The target was a cyclic nucleotide-gated potassium channel from Actinomycetota, possibly just one domain of it.

Target sequence: MTKNEPVDSKAQHLRSIWLFAGCSKRELALLERACDEALAPAGSSICEEGHSGRDFYLIVEGEALVTKAGKEVATLGAGSHFGELSLLDHLPRSASVTAKSDMTLLVLSAREFTSVLEEIPAMALRLLETMSMRLRQADEHAYN

Starting nanobody, numbered sequentially along the chain: EVQLVESGGGLVQAGGSLRLSCVASGIIISNNPMAWYRQPPGNERDWVATILLTTPAYADSVKGRFTVSRDNAKNTLYLQMNSLEPEDTATYYCWDYFNNIWGQGTLVTVSS

All structures and effects described here were computed rather than measured, and real binding may differ.

The first mutant was p.Asn100Gln in the nanobody's CDR3, where asparagine rested against Thr75 and Leu76 on a target strand. It was predicted to weaken binding greatly, so the starting design remained the template, meaning the best design so far. No reliable bound arrangement emerged. Glutamine offers the same amide on a longer arm, and the old contacts did not explain so large a loss.

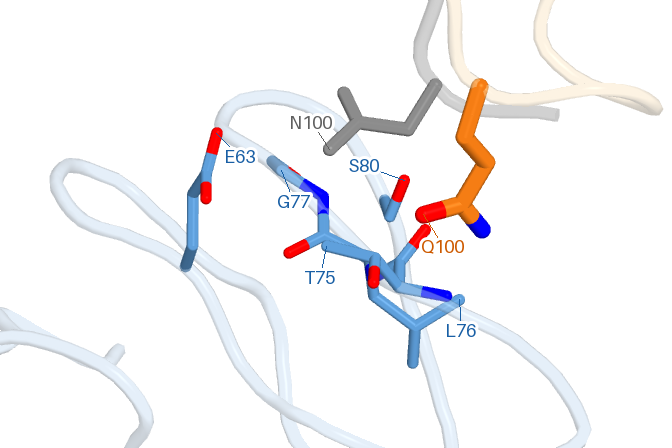
The p.Asn100Gln swap overlaid on the template's pose near target Thr75 and Leu76, with the old side chain gray, the new one orange and target residues blue. The close-ups each come from a single predicted structure, whose polar contacts are dashed; the text follows the consensus of the predictions, so the two can differ.

In CDR2, p.Thr50Asn replaced a threonine that lay against Trp18, a loop residue of the target. This mutant was far inferior by the score, and its placement on the target was uncertain. Threonine's branched shape and methyl group may suit the indole ring better than a polar amide does.

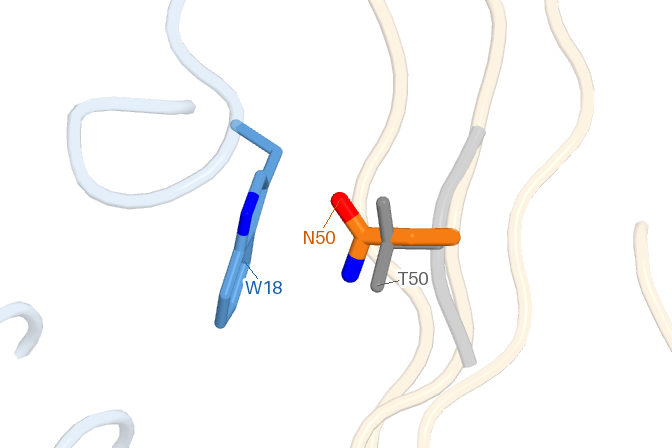
The p.Thr50Asn swap overlaid on the template's pose beside target Trp18.

Next came p.Tyr97Phe in CDR3. The tyrosine packed against target Trp18, Ser80 and His81 and hydrogen-bonded to both the backbone and the side chain of His81. The swap was predicted to be severely damaging, leaving no dependable pose. Phenylalanine lacks only the hydroxyl, so that group's hydrogen bonding probably helped anchor the loop.

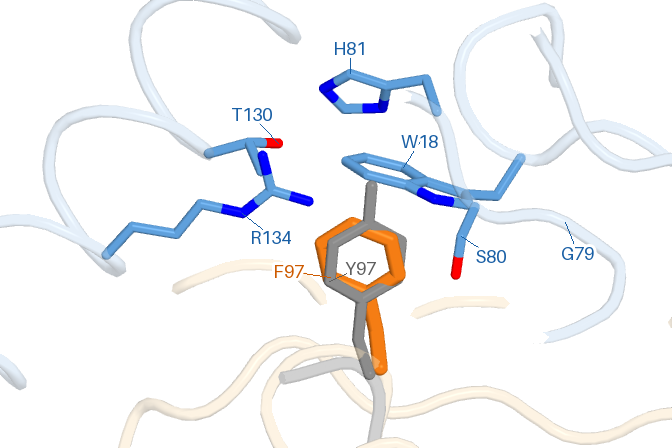
The p.Tyr97Phe swap with target Trp18, Ser80 and His81.

The CDR1 swap p.Asn32Thr removed an asparagine that hydrogen-bonded to Gln137 on a target helix. It was predicted to strengthen binding, and this mutant became the template. Thr32 only grazed target Met133, so its contacts did not account for the gain. A compact side chain may simply have let the loop settle more comfortably.

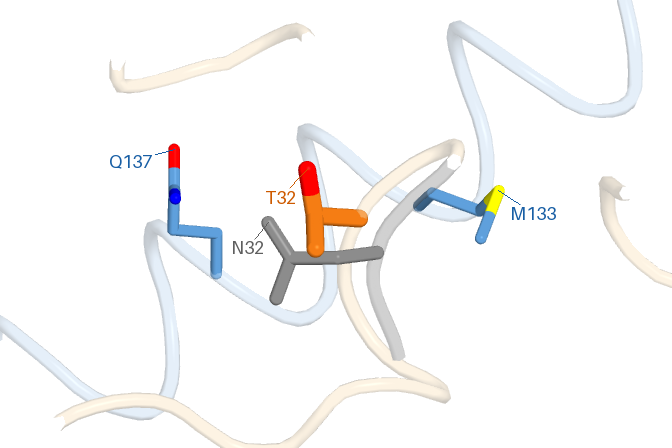
The p.Asn32Thr swap near target Met133 and Gln137.

With p.Leu52Lys, the change fell on a CDR2 leucine nestled among target Trp18, Arg126, Glu129 and Met133. Binding was predicted to diminish sharply, and the nanobody could not be placed with confidence. Although Glu129 might seem a partner for lysine, the site more likely needed a nonpolar group against the ring and the hydrocarbon stems of its charged residues.

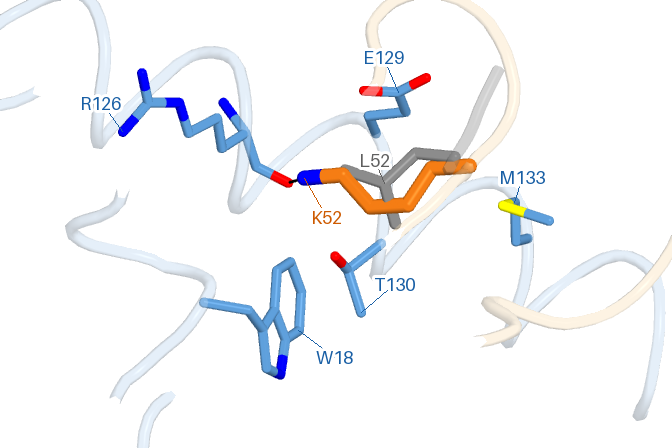
The p.Leu52Lys swap among target Trp18, Arg126, Glu129 and Met133.

One mutant combined p.Thr50Ser with p.Phe98Pro. The threonine touched target Trp18, while the CDR3 phenylalanine lay on Thr130, Met133 and Arg134 of the target helix. The pair was predicted to be highly damaging and gave no trustworthy complex. Serine gives up a methyl group, and proline loses the aromatic ring while constraining the backbone, so either could have been responsible.

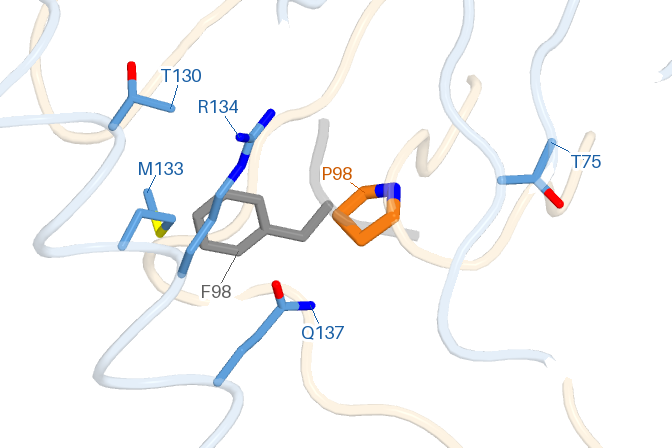
The p.Phe98Pro swap near target Thr130, Met133 and Arg134.

Another pair, p.Leu52Gln and p.Phe98Tyr, altered the leucine beside target Trp18, Arg126, Glu129 and Met133 and the phenylalanine on Thr130, Met133 and Arg134. By the score it was much inferior to the template, with the binding mode unresolved. Both swaps put polar groups into packed positions, a plausible cost that could not be assigned to either alone.

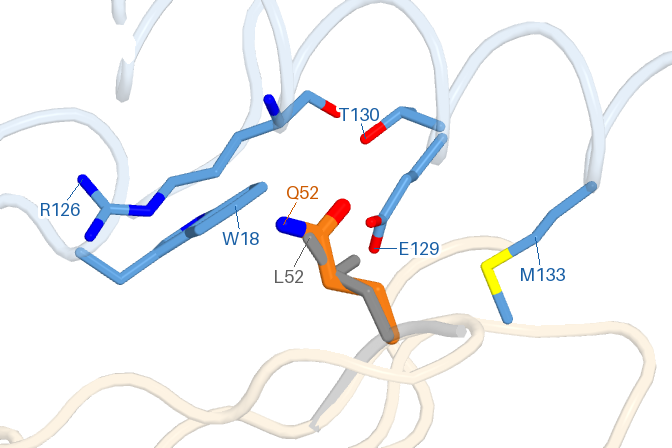
The p.Leu52Gln swap overlaid on the template's pose near target Trp18, Arg126 and Glu129.

Back in CDR1, p.Thr32His replaced the threonine that skimmed target Met133. This was predicted to weaken binding. Histidine made only glancing contact with Met133 and Gln137. In the nanobody's CDR2, Thr55 gained a hydrogen bond to target Glu129, but Thr54 lost one, and both Leu53 and Thr54 stopped packing on that glutamate. The bulkier ring may have nudged the nanobody out of position.

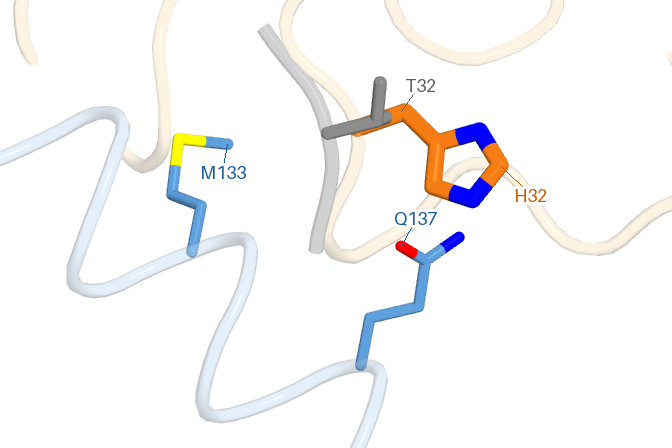
The p.Thr32His swap near target Met133 and Gln137.

The single swap p.Phe98Thr changed the CDR3 ring that covered target Thr130, Met133 and Arg134. A steep drop in binding was predicted, and no convincing pose was found. Threonine was presumably too small and polar to cover that stretch of helix.

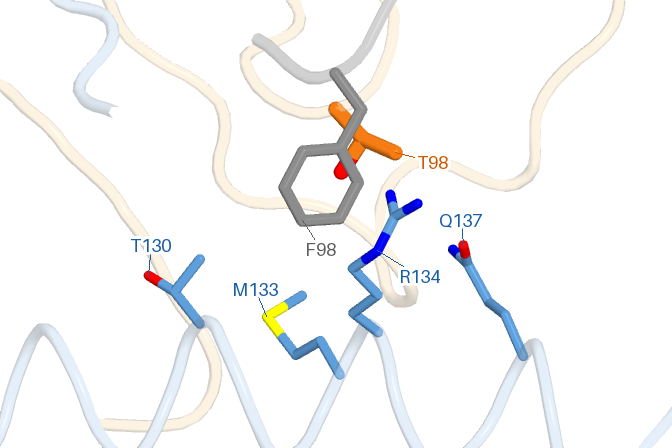
The p.Phe98Thr swap facing target Thr130, Met133 and Arg134.

In p.Ala57Ile, the residue replaced was a CDR2 alanine that only just reached target Trp18, Ala21 and Arg126. The mutant was superior by the score and took over as the template. Isoleucine packed against Trp18 and Arg126, probably filling space that alanine had left open. Nanobody Thr55 also gained backbone and side-chain hydrogen bonds to target Glu129. Some packing was lost, namely nanobody Leu52, Thr54 and Tyr97 against target Met133, Glu129 and His81, respectively.

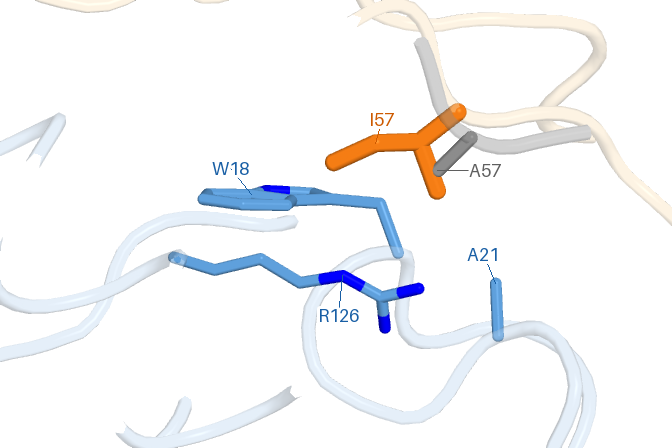
The p.Ala57Ile swap with target Trp18, Ala21 and Arg126.

Two CDR3 neighbors changed together in p.Asn99Lys and p.Asn100Gln. Asn99 had brushed target Thr75, and Asn100 had packed on Thr75 and Leu76. The combination was predicted to diminish binding. Lys99 found no stable partner, whereas Gln100 kept the packing and added hydrogen bonds to target Ser80 and the Gly77 backbone. Glutamine could therefore fit in this background, but the extra bonds brought no net benefit, and the contacts left the decline unexplained.

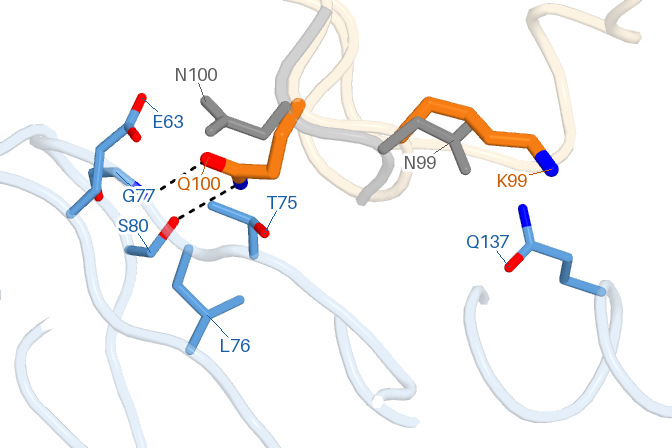
The p.Asn99Lys and p.Asn100Gln swaps near target Thr75, Leu76, Gly77 and Ser80.

The next mutant carried p.Leu53Phe and p.Phe98Met. Leu53 in CDR2 packed on target Glu129 and Met133 and made a backbone hydrogen bond to Glu129, while Phe98 lay on Thr130, Met133 and Arg134. Together the swaps were predicted to weaken binding substantially. Phe53 kept its packing and reached target Ser132, Met98 no longer covered Thr130, and nanobody Ile57 picked up target Ala21. Nanobody residues 53, 54 and 55 all lost their backbone bonds to Glu129, and Asn31 lost its bond to target Glu140. Either swap may have shifted the nanobody along the helix.

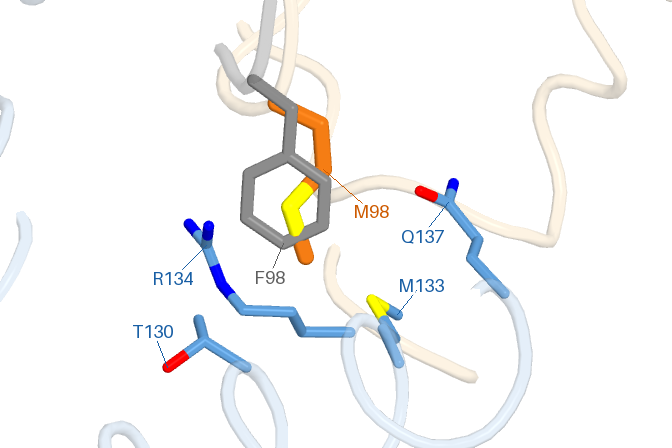
The p.Phe98Met swap beside target Thr130, Met133 and Arg134.

Then p.Asn31Leu was paired with p.Ile57Asn. The CDR1 asparagine hydrogen-bonded to target Glu140, and the isoleucine sat against Trp18 and Arg126. This mutant proved far inferior by the score. Leu31 packed on target Arg136 and made a backbone bond to Gln137, while Asn57 traded its packing for a hydrogen bond to Arg126. Nanobody Ile28, Thr32 and Tyr97 gained contacts, but Thr54 and Thr55 lost hydrogen bonds to target Glu129. Those losses and the missing nonpolar cover on Trp18 probably outweighed the additions, though the swaps were not tested separately.

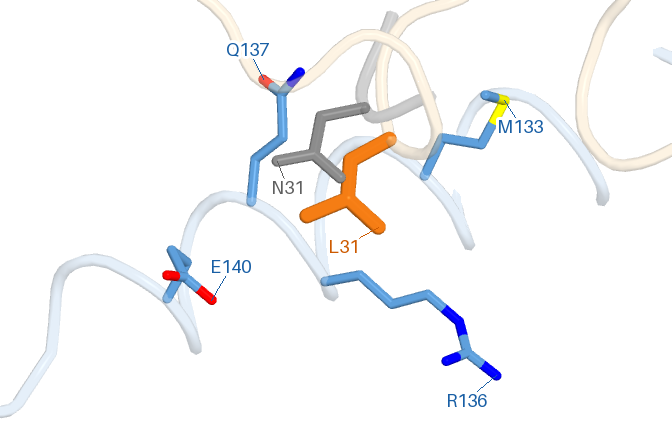
The p.Asn31Leu swap near target Arg136, Gln137 and Glu140.

The swaps p.Leu53Met and p.Asn99Arg replaced the leucine against target Glu129 and Met133 and the asparagine that lightly touched Thr75. They were predicted to boost binding, and both were carried into the new template. Met53 preserved the packing and the backbone bond to Glu129, Arg99 grazed Thr75 and Gln137, and nanobody Asn31 gained packing on target Gln137. Flexible methionine may have adapted well to the helix, but the contacts changed little and neither swap could be credited individually.

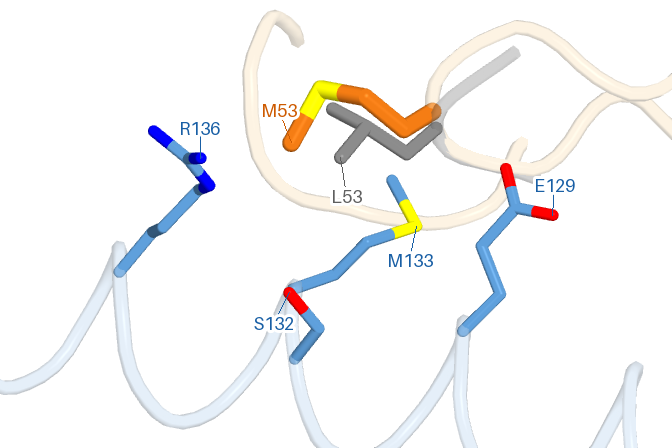
The p.Leu53Met swap beside target Glu129 and Met133.

A further double mutant joined p.Leu52Tyr to p.Tyr97Asn. The leucine contacted target Trp18, Arg126 and Glu129, and the tyrosine packed on Trp18 and Ser80 while hydrogen-bonding to His81. The prediction was that this would be very damaging, and no credible docking remained. Tyrosine may have crowded position 52, and asparagine was probably too short to do the work of Tyr97.

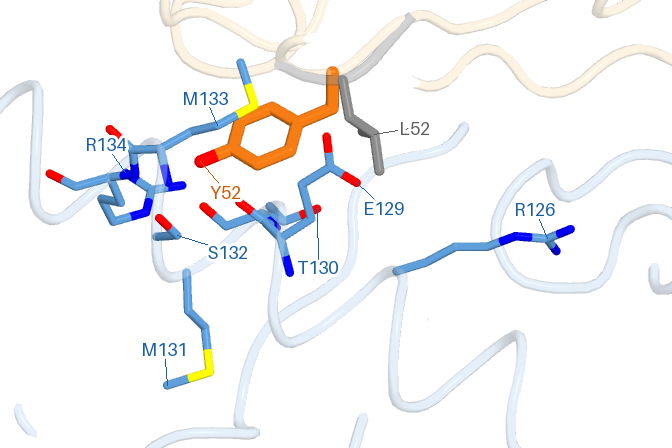
The p.Leu52Tyr swap overlaid on the template's pose near target Arg126, Glu129 and Met133.

In CDR1, p.Asn31Lys replaced an asparagine that packed on target Arg136 and Gln137 and hydrogen-bonded to Glu140. The result was inferior by the score. Lysine formed a salt bridge with Glu140 and lay against it, but gave up the other two residues. Elsewhere, nanobody Trp95 gained packing on target Gly79, and nanobody Asn100 lost a hydrogen bond to target Thr75. A salt bridge at the rim of an interface competes with water, and this one may not have repaid the lost fit.

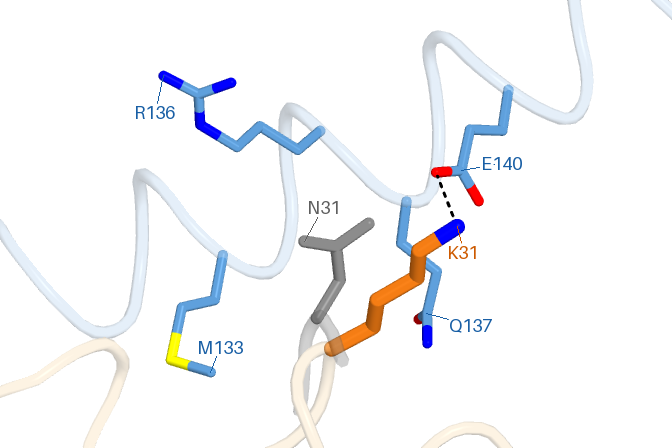
The p.Asn31Lys swap near target Arg136, Gln137 and Glu140.

The neighboring swap p.Thr32Tyr changed a threonine in light contact with target Met133 and Gln137. It was predicted to weaken binding drastically, with no well-defined pose. Taken with the histidine result, this suggested that the position had little room for a ring despite its sparse contacts.

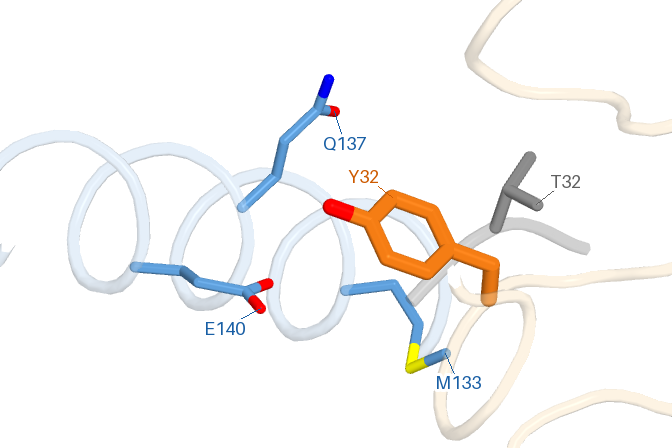
The p.Thr32Tyr swap near target Met133, Gln137 and Glu140.

With p.Leu52His, an imidazole replaced the leucine packed against target Trp18, Arg126 and Glu129. This swap was predicted to be strongly damaging, and the complex could not be modelled reliably. Like lysine, glutamine and tyrosine before it, histidine brought a polar group and a different shape to a site that apparently suited leucine.

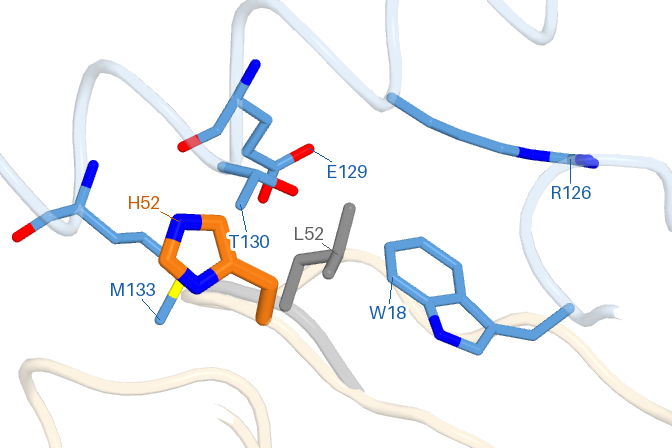
The p.Leu52His swap overlaid on the template's pose among target Trp18, Arg126 and Glu129.

The best design overall carried p.Asn32Thr, p.Leu53Met, p.Ala57Ile and p.Asn99Arg. It was far superior to the starting nanobody by the score, although confidence in its predicted interface was only moderate.

Best design: EVQLVESGGGLVQAGGSLRLSCVASGIIISNTPMAWYRQPPGNERDWVATILMTTPIYADSVKGRFTVSRDNAKNTLYLQMNSLEPEDTATYYCWDYFRNIWGQGTLVTVSS

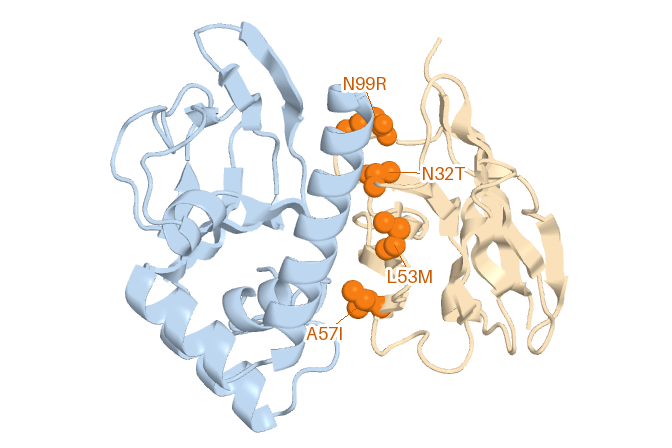
The whole final complex, with the target pale blue, the nanobody pale orange and the side chains that differ from the start shown as orange spheres.

Overall, the predictions favored close, largely nonpolar packing around target Trp18, supplied by nanobody Trp47, Thr50, Leu52, Ile57 and Tyr97. Isoleucine did better than alanine at 57, and every mutant that changed Leu52 or Thr50 fared much worse. Position 97 appeared to need tyrosine, with its hydroxyl available to target His81.

Along the target helix, the predictions favored phenylalanine at nanobody position 98 over Thr130, Met133 and Arg134, and methionine or leucine at 53 against Glu129 and Met133. They also favored keeping the hydrogen bonds from nanobody residues 53 to 55 to target Glu129. At the edges, the preferred nanobody residues were asparagine at 31 facing target Glu140, a small threonine at 32, and asparagine at 100 beside target Thr75 and Leu76. Arg99 was retained, but its own contribution was unknown.

The changes to avoid, by these predictions, were polar or charged groups at 52, rings at 32, and loss of either the Tyr97 hydroxyl or the Phe98 ring. A new hydrogen bond or salt bridge was not enough by itself, since several mutants gained one and were still predicted to bind more weakly.